The target is the bacterial ubiquinone biosynthesis O-methyltransferase.

Target sequence: MLTSGIKRSLKKVIYTGNKCYCPICETSLRQFYPAGIVPRENARCPVCGSLERHRMIWLYLNHETDLFVSRQKKMLHIAPESFFTDKLSKCSYIEYLSADIINPAAMVKMDITDIKYPDNSFDVIYCSHVLEHVPDDQTAMKELARVLSPKGWAILQVPIDTDQTFEDPTITDPQERERLFGQSDHVRVYGLDYKDRLEAAGFQVKVVPYLAQFDVSDKHRYGLGIDRDDIYFCQLR

Starting nanobody, numbered sequentially along the chain: QVQLQESGGGLVQPGGSLRLSCAASGTTSTKFINGWYRQAPGKERELVASIARSGRELYAESVEGRFTISRDNVKNTLYLQMNSLKPEDTAMYYCRDAVGNSWGQGTQVTVSS

All structures and mutation effects come from comparing computed models of the complex; none is measured.

The first step tests T30S in CDR1 of the starting nanobody, the initial template, and the mutation appears detrimental to predicted binding. It removes a methyl group and keeps the hydroxyl. Neither version is placed reliably on the target, so no contact explains the decline.

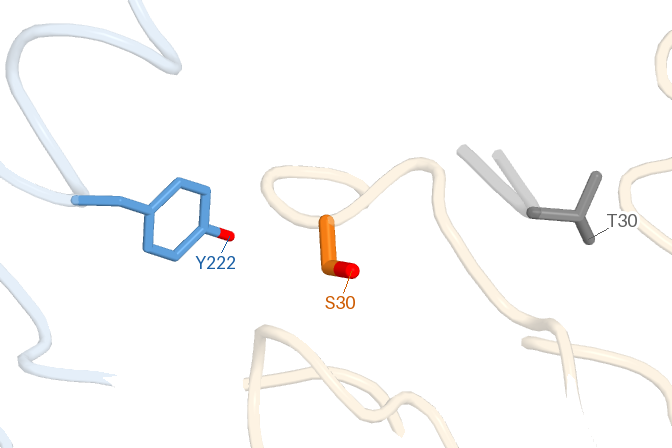
T30S near target Tyr222, with the old binder laid onto the new pose, the old side chain gray, the new one orange and the target blue. These views use one predicted model apiece and draw its polar contacts as dashes; the text goes by what most predictions agree on, which may be fewer bonds.

In the R96Y variant, predicted recognition of the target is poorer than in the template. This CDR3 mutation trades a positive charge for an aromatic ring, but the binding geometry remains uncertain, and Arg96 is retained.

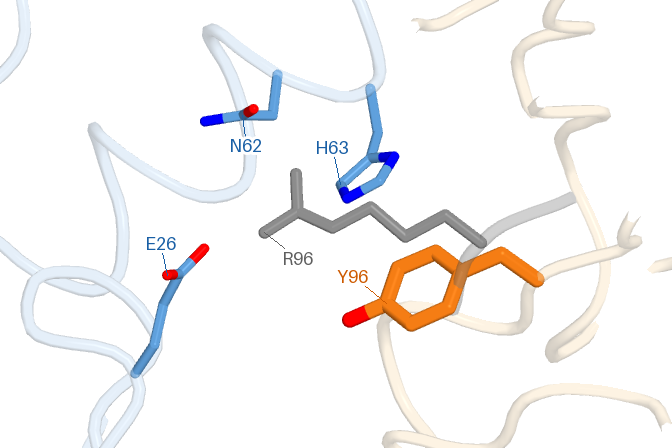
R96Y with target Glu26, Asn62 and His63.

Given G100L, also in CDR3, the variant is expected to fall short of the template in binding. Leucine adds bulk and restricts the backbone, although without a dependable pose neither effect can be blamed.

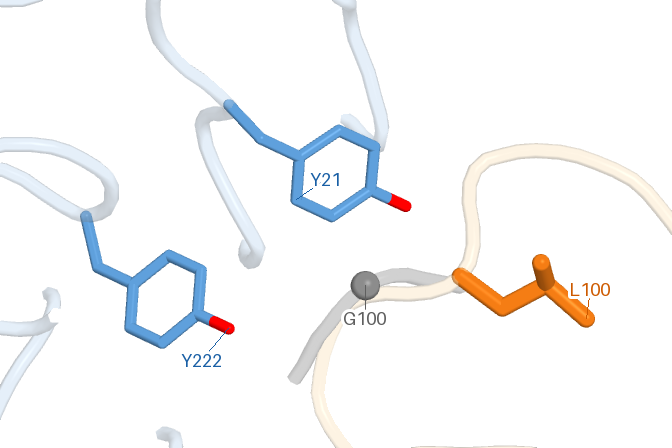
G100L with target Tyr21 and Tyr222.

The model suggests that R56W, in CDR2, leaves affinity lower than before. The large indole ring does not settle the nanobody into a defined position, and the starting sequence remains the template.

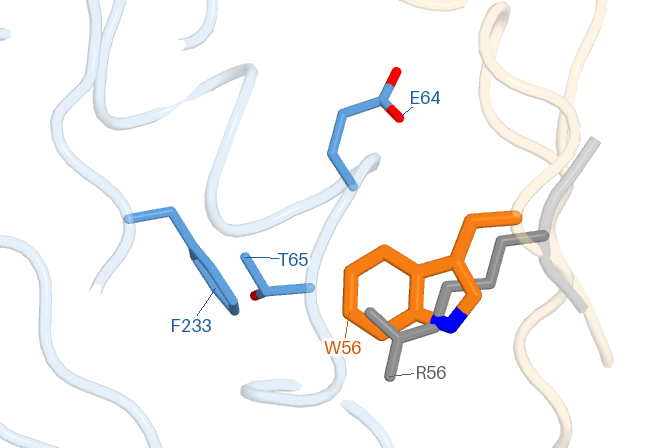
R56W with target Glu64, Thr65 and Phe233.

S50L, in CDR2, appears strongly beneficial to predicted binding. Where the serine version has no trustworthy placement, Leu50 rests against target His63 and Val69. A larger, nonpolar side chain plausibly anchors the nanobody by covering the histidine ring and the valine methyl groups. The mutation enters the template.

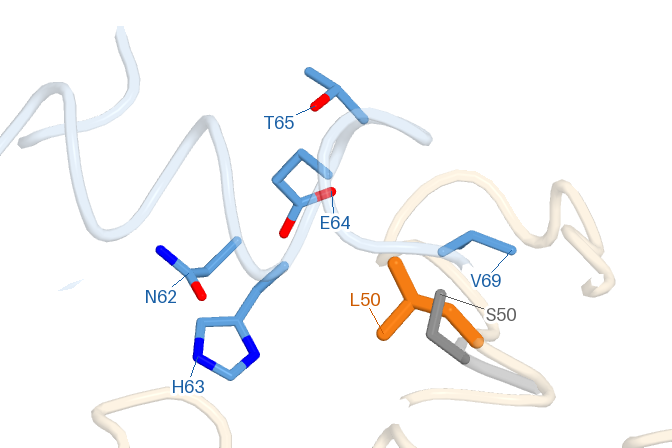
S50L with target Asn62, His63, Glu64, Thr65 and Val69.

In the L58F variant, modelled recognition improves over the template. Both leucine and phenylalanine at this CDR2 position lie against target Thr65 and Asp66, so the partners alone do not explain the gain. The broad, flat ring may fit this target loop better. L58F is carried forward with S50L.

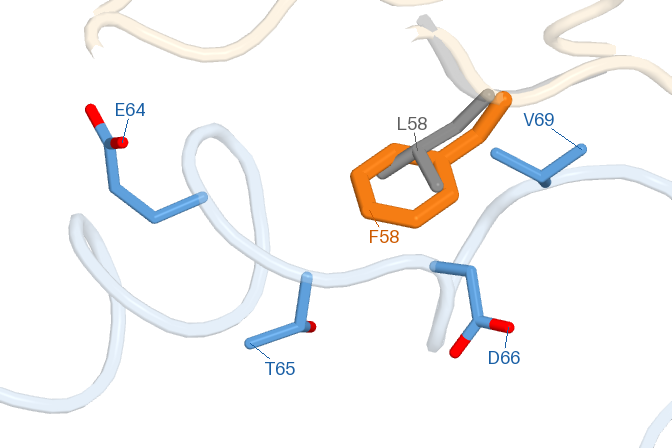
L58F with target Glu64, Thr65, Asp66 and Val69.

With T30S applied to this updated template, the variant is expected to bind about equally well. Neither threonine nor serine holds a lasting contact with the target, consistent with the methyl group mattering little in this pose. Thr30 stays.

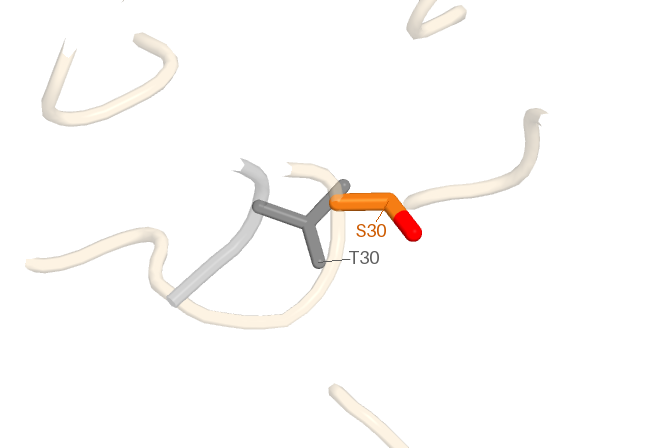
T30S, with no target residue near enough to be drawn.

The model suggests that V99L, in CDR3, leaves affinity roughly where it was. Valine and leucine both contact target Leu59 and Tyr222, and this hydrophobic patch seems to accept either without rewarding the extra carbon. The template keeps Val99.

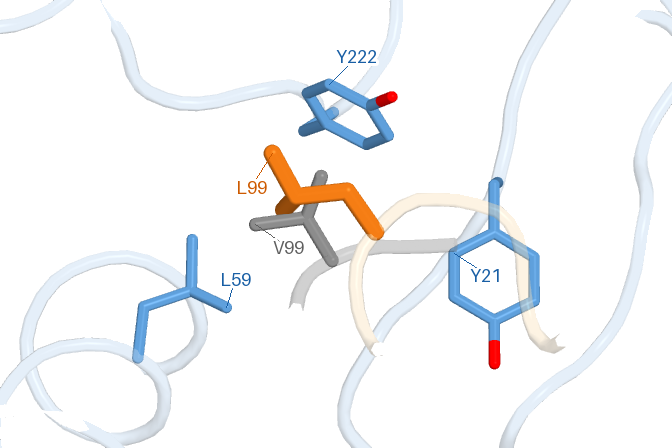
V99L with target Tyr21, Leu59 and Tyr222.

R53H, in CDR2, appears beneficial to predicted binding. Arg53 lies against target Glu64 and Gln213, forming a salt bridge with the former and a hydrogen bond with the latter. His53 gives up both bonds but keeps a backbone hydrogen bond to target Glu64 and the packing against Gln213.

Elsewhere, binder Lys31 gains a hydrogen bond to the target Gln213 backbone and binder Phe32 meets target Leu59 and His63, while binder Ala98 loses its hold on His63. The shorter side chain may let CDR1 seat more closely, outweighing the lost salt bridge. R53H joins the template.

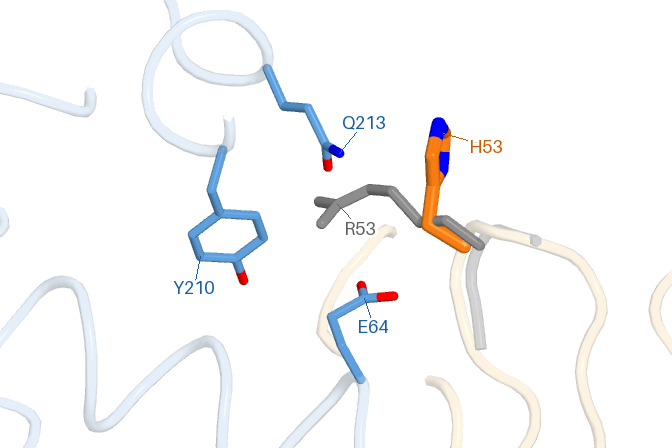
R53H with target Glu64, Tyr210 and Gln213.

In the Y59K variant, predicted recognition is about equal to that of the template. This CDR2 residue hydrogen-bonds to target Arg71 through its backbone, which lysine does as well as tyrosine. Binder Leu50 loses contact with target Val69 at no evident cost, and the mutation is not adopted.

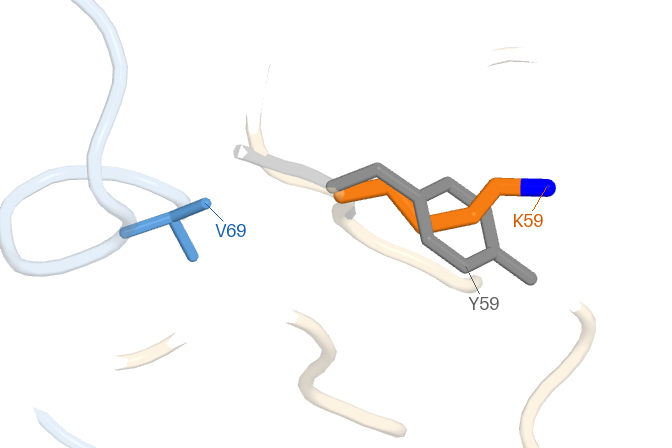
Y59K with target Val69.

Given F58I, the variant is expected to bind less well than the template. In the current template, Phe58 spans target Glu64, Thr65 and Asp66, whereas Ile58 touches Thr65, Asp66 and Val69. Binder Lys31 also gains contact with target Phe214, but the new contacts apparently do not replace the ring's coverage of the loop. Phe58 is kept.

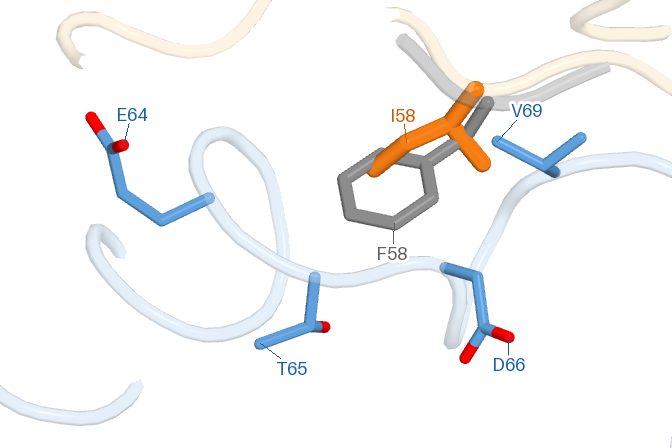
F58I with target Glu64, Thr65, Asp66 and Val69.

The model suggests that N34Q, in CDR1, lowers affinity. Asn34 hydrogen-bonds to both the backbone and the side chain of target His63; Gln34 keeps the backbone bond but exchanges the other for one to target Glu64. Binder Phe32 leaves target Leu59 and His63, and binder Ala98 loses its backbone bond to target Tyr21. Although binder Ala98 and Val99 gain contacts with target His63 and Phe214, respectively, the longer amide seems to disturb a close fit. Asn34 remains.

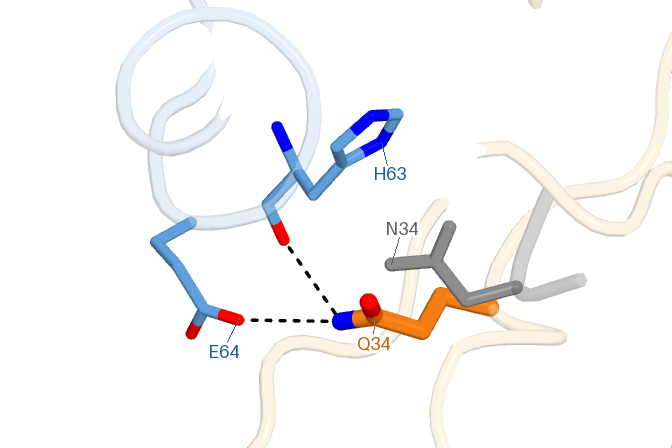
N34Q with target His63 and Glu64.

L50K appears severely detrimental to predicted binding. Lysine replaces the packing against target His63 and Val69 with hydrogen bonds to the backbone of target Asn62 and Thr65. Binder Glu46 detaches from target Ser70, and binder Phe32 from target Leu59. New contacts from binder Phe58 to target Val69 and from binder Asn101 to target Tyr21 do not compensate. Burying a charge where leucine sat is probably costly, and the mutation is discarded.

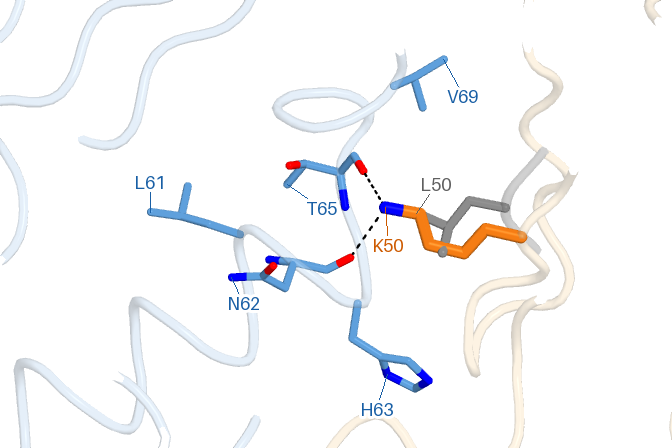
L50K with target Leu61, Asn62, His63, Thr65 and Val69.

In the F58V variant, computed recognition is poorer than in the template. Valine retains target Asp66 and picks up Val69, but no longer reaches Glu64 or Thr65. With the leucine and isoleucine results, this step suggests that the target loop prefers an aromatic face to a branched aliphatic group. Phe58 again stays.

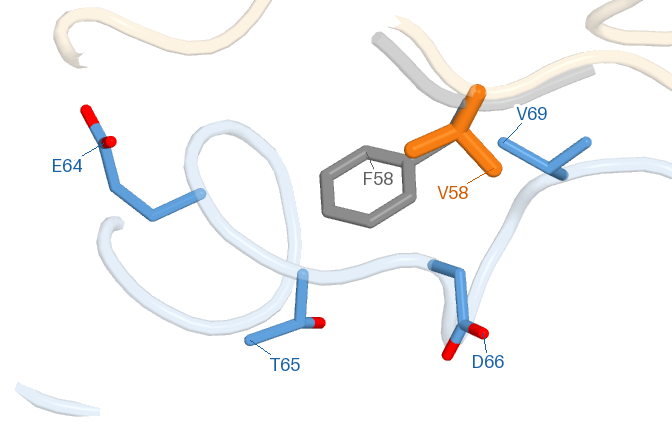
F58V with target Glu64, Thr65, Asp66 and Val69.

Given I51T, in CDR2, the variant is expected to roughly match the template in binding. Ile51 only grazes target His63 and Thr51 makes no persistent contact, so there is probably little to lose. Binder Ser54 gains a backbone hydrogen bond to target Glu64 without a clear benefit, and the template is unchanged.

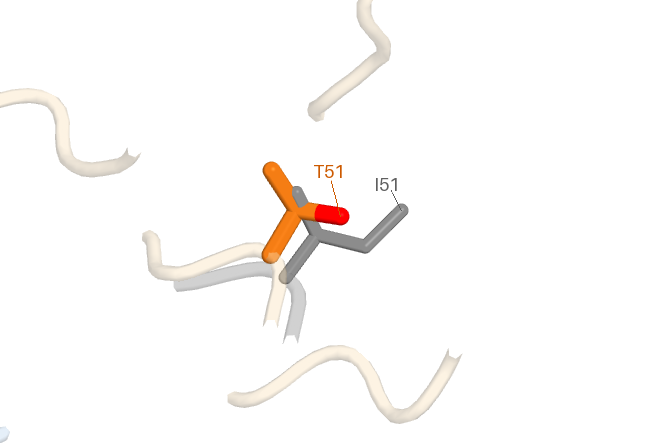
I51T, with no target residue within drawing range.

The model suggests that N101F, in CDR3, leaves affinity lower than before. Asn101 contacts target Tyr21, while Phe101 also reaches Pro23, Leu59 and Tyr222. The pose shifts, however, separating binder Phe32 from target Leu59 and His63 and breaking the backbone bond from binder Ala98 to target Tyr21. The ring seems to gain its contacts at the expense of existing ones, and Asn101 is retained.

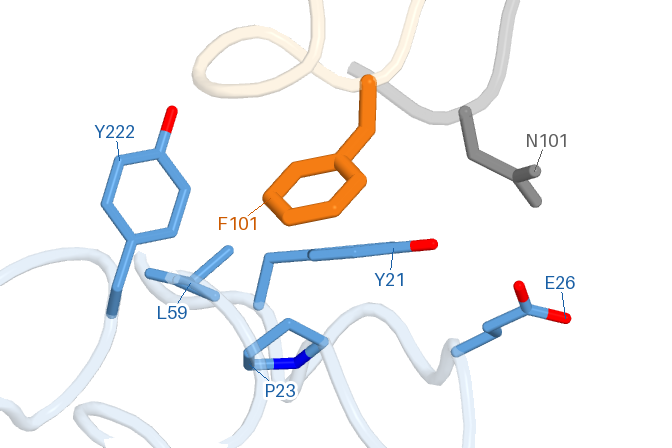
N101F with target Tyr21, Pro23, Glu26, Leu59 and Tyr222.

The reversion L50S appears detrimental to predicted binding. Serine loses leucine's contact with target His63 and merely brushes Val69. Binder Asn34 loses its hydrogen bonds to target His63 and binder Phe32 leaves target Leu59, although binder Ala98 gains contact with His63. Leu50 thus seems to support neighboring CDR1 interactions as well as its own, and it is kept.

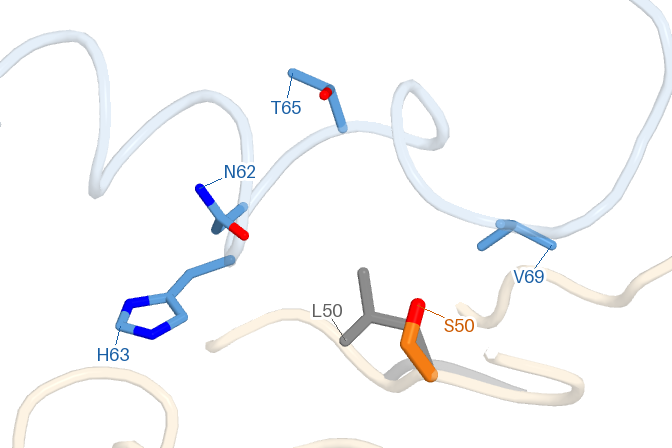
L50S with target Asn62, His63, Thr65 and Val69.

The best design overall combines S50L, R53H and L58F. It has a confidently modelled interface and is predicted to bind far better than the starting nanobody.

Final sequence: QVQLQESGGGLVQPGGSLRLSCAASGTTSTKFINGWYRQAPGKERELVALIAHSGREFYAESVEGRFTISRDNVKNTLYLQMNSLKPEDTAMYYCRDAVGNSWGQGTQVTVSS

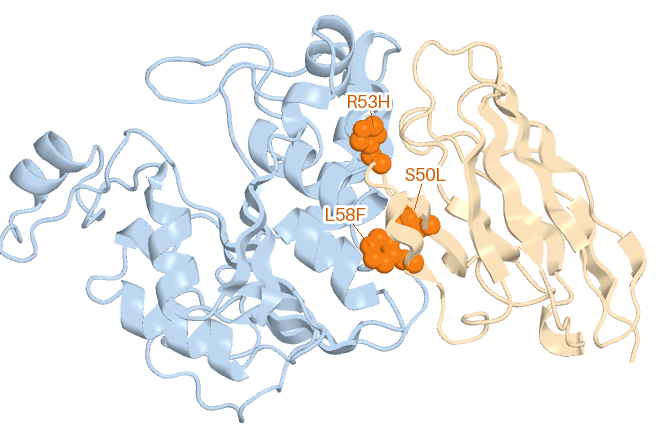
The final complex, with the target pale blue, the binder pale orange and the mutated side chains as orange spheres.

The predictions favor a binder that closely covers the target stretch from His63 to Arg71. In CDR2, they favor nonpolar leucine at position 50 against target His63 and Val69, aromatic phenylalanine at 58 across target Glu64 to Asp66, and histidine over arginine at 53 beside target Gln213. In CDR1, the short amide of Asn34 suits target His63, and contact between binder Phe32 and target Leu59 is lost in several poorer variants.

Other modelled contacts extend the interface, though their individual contributions are not isolated. Binder framework residues Glu46, Leu47, Ala60, Glu61 and Glu64 engage target Phe68 to Arg71, and binder Arg96 forms a salt bridge with target Glu26. Binder positions 30, 51, 59 and 99 tolerate the mutations tried once the pose is established. The predictions disfavor lysine or serine at binder position 50, aliphatic residues at 58, a longer amide at 34 and a bulky ring at 101, even where these create new contacts.